Design review of a minibinder against an Actinomycetes PIN domain-containing protein

The binder covered a surface of the PIN domain-containing protein made of two loop stretches and the helical region beside them. One loop offered two prolines, a valine and an arginine, and the other a short glycine-threonine-glycine run.

Target sequence: MTDSKGQGQGKGQDKAEDKYPPARAIVLDDSAALALGAGNRMASRFVVEAEKDPTLRVYIPALCLAVAEADRAGVAEHIGSLPSVDITALDFAGASAVGKRLRGLSEEARTDPYEDGWSGTHALHLAMPSVEWPRGRPVLTGYPTRYKGTGVRTIQLER

Starting binder, 92 residues: SITPARVEESLEVTQETIDEIKASPDGKPTQDNENQLEALFKALMELLSKIDPNSPEYKEYVKKIRELLEAVKAMPGGEEIEFVKKYLAQLN

Modelled complex:
Amino acid sequence: MTDSKGQGQGKGQDKAEDKYPPARAIVLDDSAALALGAGNRMASRFVVEAEKDPTLRVYIPALCLAVAEADRAGVAEHIGSLPSVDITALDFAGASAVGKRLRGLSEEARTDPYEDGWSGTHALHLAMPSVEWPRGRPVLTGYPTRYKGTGVRTIQLER
Amino acid sequence: SITPARVEESLEVTQETIDEIKASPDGKPTQDNENQLEALFKALMELLSKIDPNSPEYKEYVKKIRELLEAVKAMPGGEEIEFVKKYLAQLN
Repeated sequence: MTDSKGQGQGKGQDKAEDKYPPARAIVLDDSAALALGAGNRMASRFVVEAEKDPTLRVYIPALCLAVAEADRAGVAEHIGSLPSVDITALDFAGASAVGKRLRGLSEEARTDPYEDGWSGTHALHLAMPSVEWPRGRPVLTGYPTRYKGTGVRTIQLER
Repeated sequence: SITPARVEESLEVTQETIDEIKASPDGKPTQDNENQLEALFKALMELLSKIDPNSPEYKEYVKKIRELLEAVKAMPGGEEIEFVKKYLAQLN
């Protein structure tokens, strides 16, 4: 069990870290957001760790939160109450990138929540390399195969 | 905030990605490899745009970015990749 990486840091990080990207980040896709809302221990541990260690940031793409709320009423309000979770809006750059990727998907894939049309593509966009995150961000997910071949790191969500 | 450390990290990750593609069975980038590389080069071009173009650092980074683009171009099918053509033209 490697859970000590998130719990036992003990290192103090102050607000001065806001001048630089956080040292660690994790993206929770719609499957992980739904699991977090249901009290999943693994997903909850990342959130609790981020409350204690400001160098860890938890991100949930807005489209993934929407899918999780559609699947289970109240998930969005619960997750929105968590101080350590950052809900990432779909801005212009994100909308453009998501739209380009969706253009390459079949119509069935675009609308299938398990094929991750809209929500999975938003998560993929957040996980890809960027100016702020040159190495990208890993995705906590129940469906790692969604991201196979993209270069994005995944962490299998455990039940 | 843009720093030389971020440019260097982005260059490093781009080189690592190129090396991984070269180590694949046919050395040919998949569509997902191309998507990853495009994101990396887009980030590099954004970082470059915020550096004083008269500085020796800018000139050094242009040279390094061009070398990475040429490495992608040299891959099987690499000459047909549109972002590679676009960014090489921008660096001229």

At the start, binder helix 1 faced target P134 and R135. Helix 2 ran from target G149 to G151 and nearby R101, across M128 and P129, to V131. Nothing was assayed, and all structures and effects on binding were computed. Each mutant was built from and compared with the best design so far, called the parent sequence.

The first mutant combined E12->S in helix 1 with E46->R in helix 2. Binder E12 had formed a salt bridge with target R135, and E46 had rested against target V131. The variant was predicted to be affinity-lowering and was dropped. S12 made no lasting contact, R46 only grazed target A93 and V131, and binder D32 came away from target T150. The lost charge pair may have mattered, but neither substitution was tried alone.

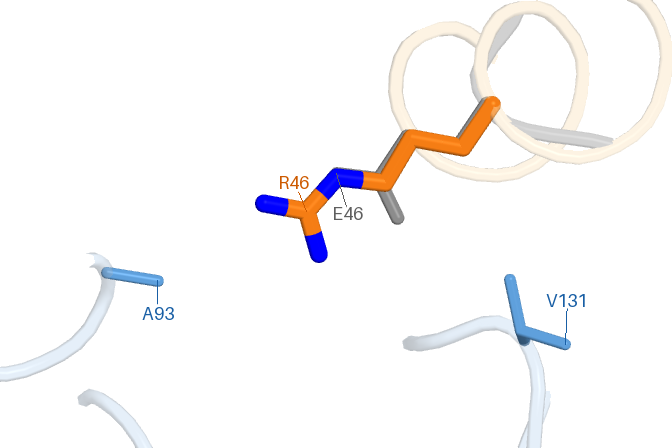
E46->R is shown near target A93 and V131, with the old side chain gray, the new one orange and target residues blue, as in all close-ups. These views use one predicted model apiece and draw its polar contacts as dashes; the discussion ignores those that don't recur across predictions.

S10->Y replaced a helix 1 serine that had only brushed target P134. The predicted hold on the target was far looser, and the parent sequence stayed. The mutant could not be placed on the target with confidence, so its contacts offered no explanation. One possibility was that the position had too little room for a ring.

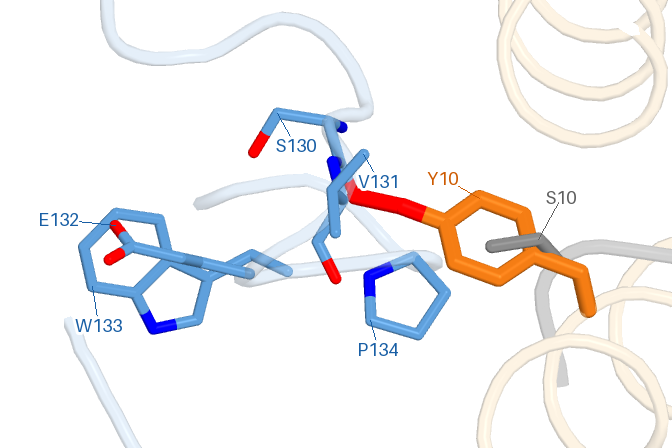
S10->Y is shown with target S130, V131, E132, W133 and P134.

R6->P and E9->D came together in helix 1. Binder R6 had lightly touched target V131 and E132, while E9 had lain against target P134 and paired with R135. I'd call the pair a predicted loser for binding, and it was not kept. The binder shifted, P6 had no stable contact, D9 scarcely reached P134, and both positions 9 and 12 lost their salt bridges to R135. Aspartate has a shorter reach than glutamate, and proline can disturb a helix, so either could have contributed.

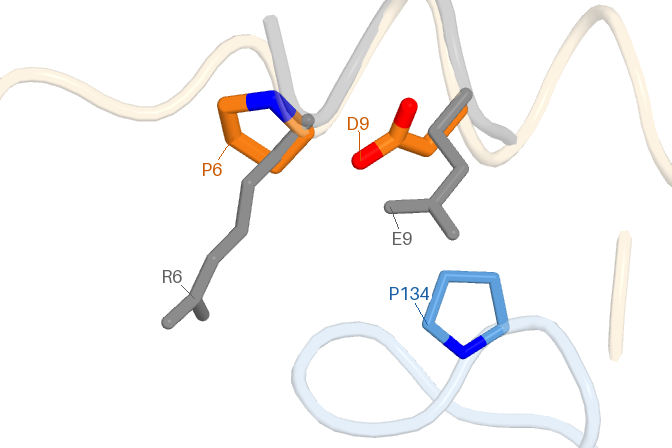
E9->D and R6->P are shown with target P134.

R6->W was then paired with V13->Y, also in helix 1. Binder R6 had skimmed target V131 and E132, and V13 had leaned on target R135. Together the substitutions greatly weakened predicted binding and were discarded. No reliable bound arrangement emerged. Two large aromatic groups may have crowded this face of the helix, though there were no trustworthy contacts to show it.

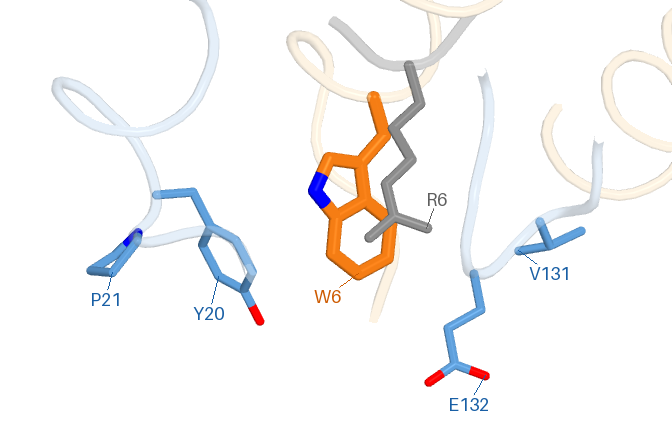
R6->W is shown with target Y20, P21, V131 and E132.

The next mutant carried R6->M and S10->R, replacing residues that had made only glancing contact, R6 with target V131 and E132 and S10 with target P134. For modelled binding, the pair was strongly detrimental, so the parent sequence stood. M6 just reached V131. R10 lay against V131 and P134 and hydrogen-bonded to the V131 backbone, but binder E9 lost its salt bridge to target R135. The long arginine may have made its contacts at the expense of a more valuable one, although its effect was not separated from that of M6.

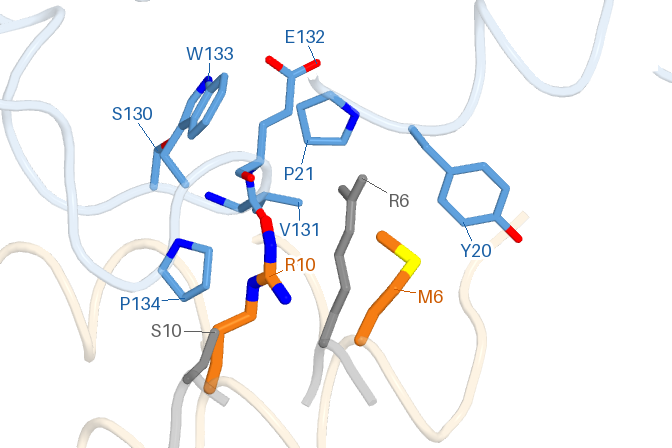
S10->R and R6->M are shown with target Y20, P21 and S130 through P134.

In helix 2, D32->N was combined with K50->M. Binder D32 had sat against target G149 and T150, and K50 had made no persistent contact. Here the call was that predicted binding went up, and this mutant became the parent sequence. N32 kept both loop contacts and added a hydrogen bond to target R101, while M50 stayed clear of the target. A neutral amide is easier to bury against a loop than a carboxylate, which made N32 the likelier cause, but no mutant isolated it.

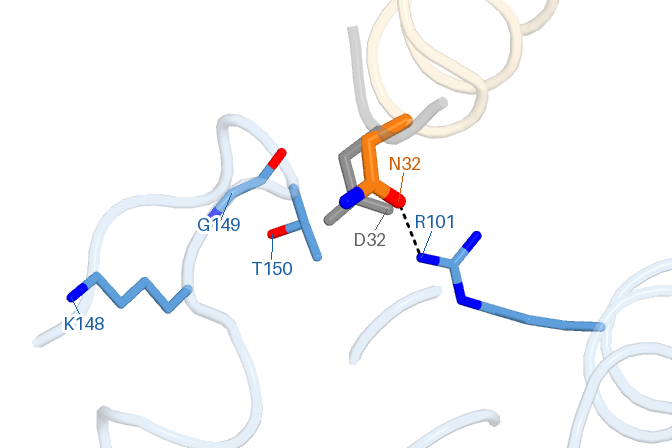
D32->N is shown with target R101, K148, G149 and T150.

E9->L exchanged the helix 1 glutamate, which had touched target P134 and R135 and formed a salt bridge with the latter, for a hydrophobic residue. The variant was computed to lower affinity and was set aside. The binder moved on the target, and L9 retained only the contact with P134. Leucine could apparently cover the proline but had nothing to offer the arginine's charge.

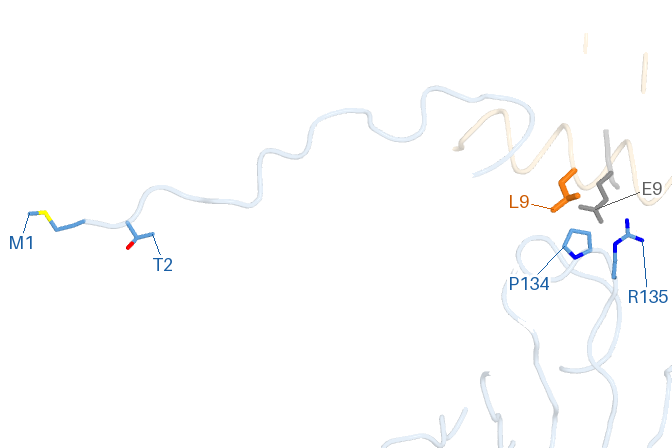
E9->L is shown with target M1, T2, P134 and R135.

N35->Y altered a helix 2 asparagine that, in this parent sequence, had only just reached target R101 and M128. The modelled grip on the target was tighter, and the substitution was carried forward. Y35 settled against target R101, L124 and M128. Binder N32 gained a hydrogen bond to the backbone of target K148, while binder Q36 lost contact with M128. The ring probably filled space beside leucine, methionine and the arginine's aliphatic stem that a small polar residue had left open.

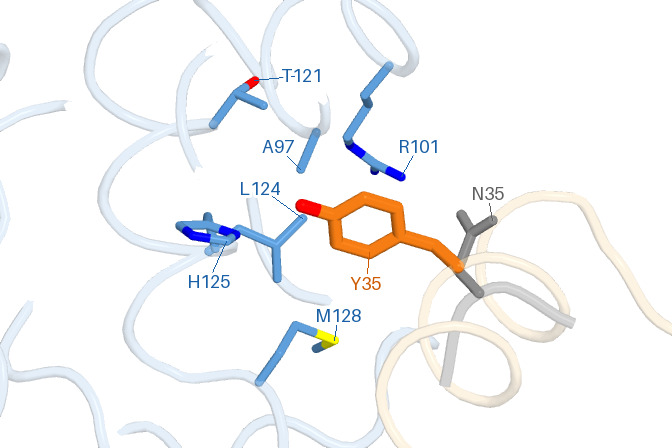
N35->Y is shown with target A97, R101, T121, L124, H125 and M128.

Y35->F and A43->L followed, both in helix 2. Binder Y35 had covered target R101, L124 and M128, and A43 had sat against target S130 and V131. I'd judge this pair a loss for expected binding, and Y35 and A43 were retained. F35 kept the tyrosine's partners and added target A97, T121 and H125, while L43 added target P129. Binder Q31 met target G104, and binder N33 and Q36 hydrogen-bonded to the backbones of target G149 and T150, respectively. In helix 1, however, E9 left target P134, and both E12 and V13 lost their interactions with target R135. The gains along helix 2 seemed to have been outweighed by losses along helix 1, and either substitution could have been responsible.

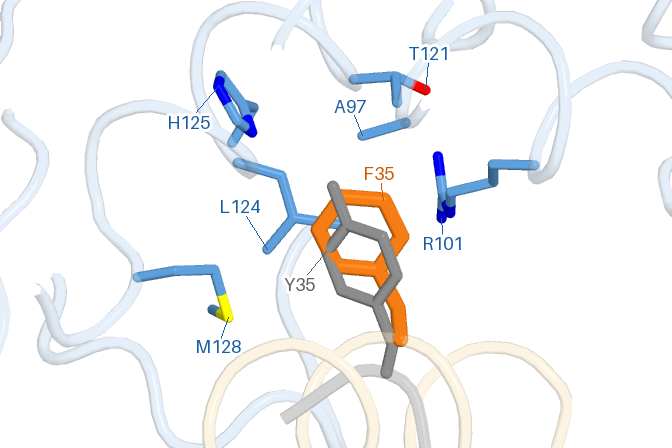
Y35->F is shown with target A97, R101, T121, L124, H125 and M128.

Another helix 2 mutant joined E38->Q to L40->I. Binder E38 had formed a salt bridge with target K100, and L40 had rested on target P129. The pair had little effect on predicted binding and was not adopted. Q38 made no regular contact, and I40 still covered P129. This suggested that the K100 salt bridge was dispensable and that either aliphatic residue suited the proline, unless opposing effects cancelled.

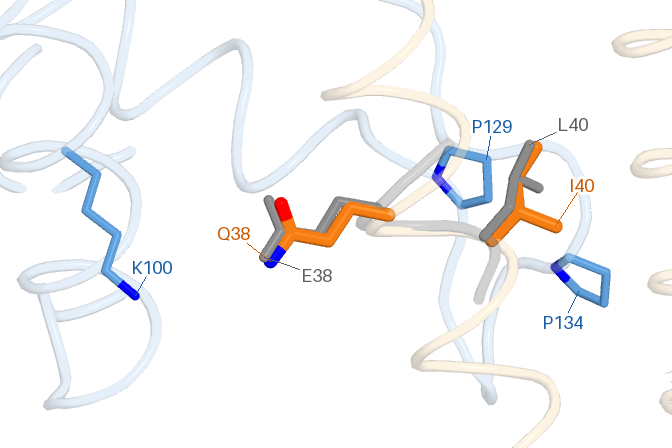
L40->I and E38->Q are shown with target K100, P129 and P134.

A5->S changed an alanine near the start of helix 1 that had no consistent contact with the target. For predicted binding it was essentially neutral, and the parent sequence was unchanged. S5 found no partner either, so the position probably lay outside the working interface.

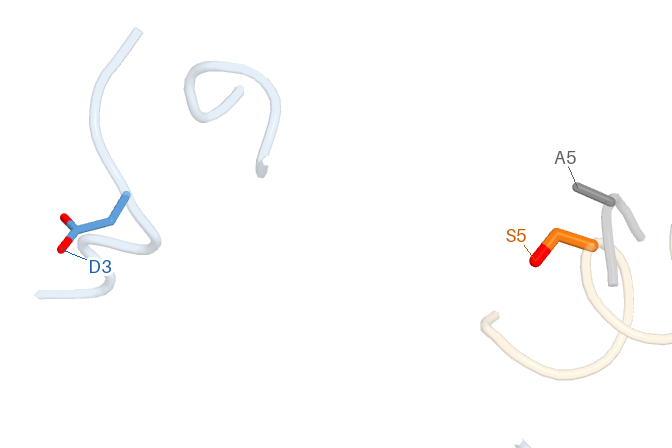
A5->S is shown with target D3.

Q36->R replaced a helix 2 glutamine that by then had rested only on target T150. The call was that computed binding rose, and R36 entered the parent sequence. The arginine stretched along target M128, P129 and G151 and hydrogen-bonded to the G151 backbone, while binder Y35 picked up target A97. Its length likely let it span the two loops, with the stem on nonpolar residues and the tip at backbone left accessible by glycine.

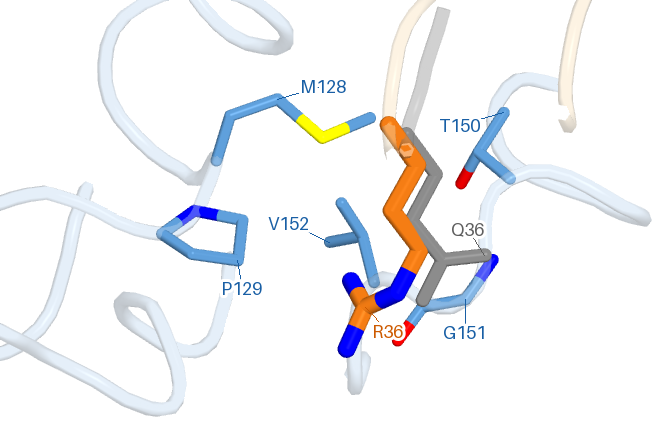
Q36->R is shown with target M128, P129, T150, G151 and V152.

E9->F put an aromatic ring in place of the helix 1 glutamate that had contacted target P134 and paired with R135. The variant was predicted to be strongly affinity-lowering and was rejected. F9 still touched both residues but could form no salt bridge, and binder E12 lost its bridge to R135 as well. Taken with the aspartate and leucine mutants, this implied that position 9 needed both the charge and the reach of glutamate.

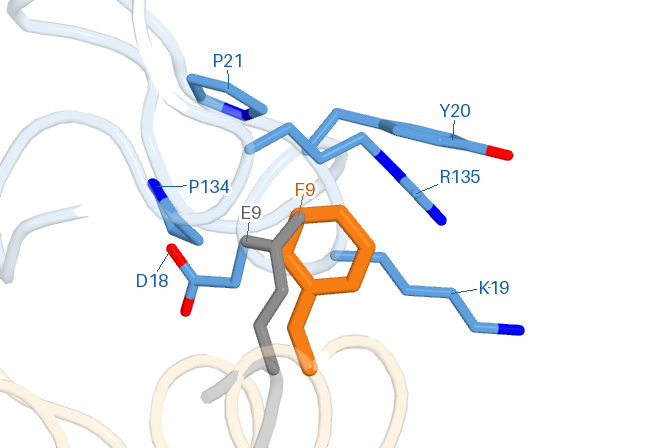
E9->F is shown with target D18 through P21, P134 and R135.

S10->F enlarged the helix 1 serine that had lain at the edge of target P134. The expected hold on the target was much looser, and serine was kept. F10 pressed against target S130, V131 and P134, and binder R6 gained a hydrogen bond to the V131 backbone, but binder E9 no longer lay along target R135. Bulk here may have disturbed the neighbouring glutamate, a reading compatible with the tyrosine and arginine mutants.

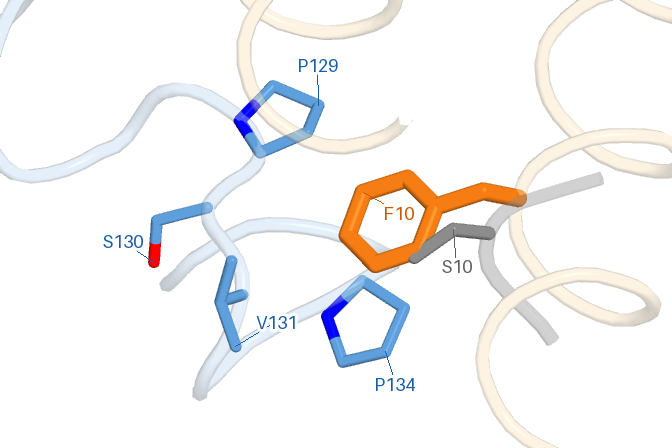
S10->F is shown with target P129, S130, V131 and P134.

E16->L in helix 1 was combined with E46->I in helix 2. Binder E16 had made a salt bridge to target R135, and E46 had touched target V131. Predicted binding was roughly flat, and neither substitution was taken up. L16 lost contact with the target, while I46 remained against V131. The E16 bridge may have been of minor value, or a better hydrophobic match to the valine may have offset its loss.

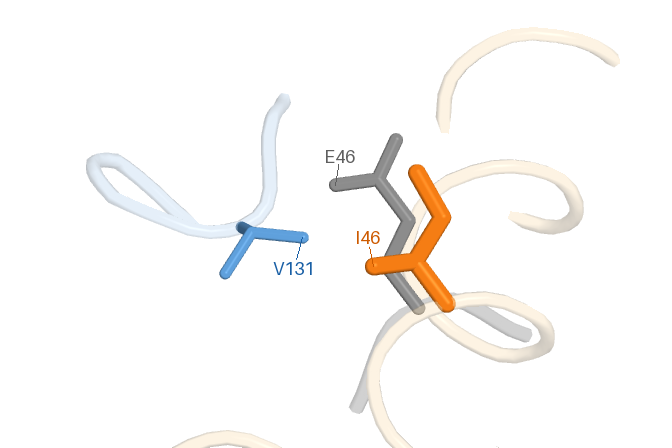
E46->I is shown with target V131.

The best design overall carried D32->N, K50->M, N35->Y and Q36->R. It was predicted to bind far better than the starting binder, and its interface was modelled with confidence.

Final binder: SITPARVEESLEVTQETIDEIKASPDGKPTQNNEYRLEALFKALMELLSMIDPNSPEYKEYVKKIRELLEAVKAMPGGEEIEFVKKYLAQLN

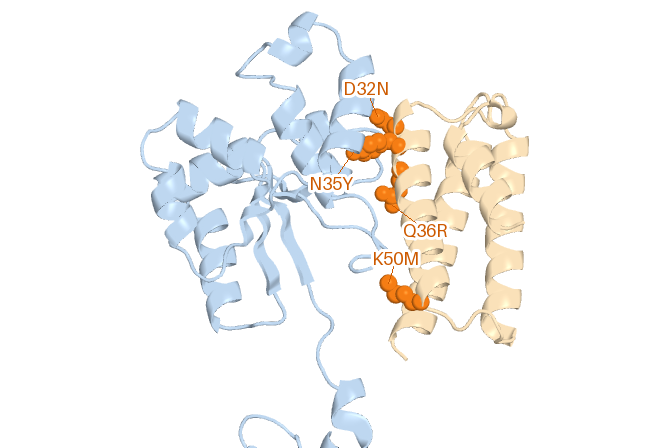
The whole final complex is shown with the target pale blue, the binder pale orange and the side chains that differ from the start as orange spheres.

The predictions favored a binder that engaged this target with both helices at once. On helix 1, that meant glutamates around target R135, above all E9 with support from E12, along with V13 and a small residue at position 10. On helix 2, they favored tyrosine at 35 against target A97, R101, L124 and M128, arginine at 36 reaching the backbone of target G151, and probably asparagine at 32 between target R101 and the G149 loop. Binder A39, L40, A43 and L47 supplied a nonpolar face for target M128 through V131. Binder position 5 tolerated serine, and positions 16, 38, 40 and 46 tolerated the paired substitutions that included Q38 and L16.

The predictions disfavored shortening or neutralizing binder E9 and adding bulk at position 10. Substitutions at 6, 13 and 43 appeared only in unfavorable pairs, so their individual costs remained unknown. Extra contacts elsewhere did not rescue modelled binding in any mutant where binder E9 or E12 loosened its hold on target R135.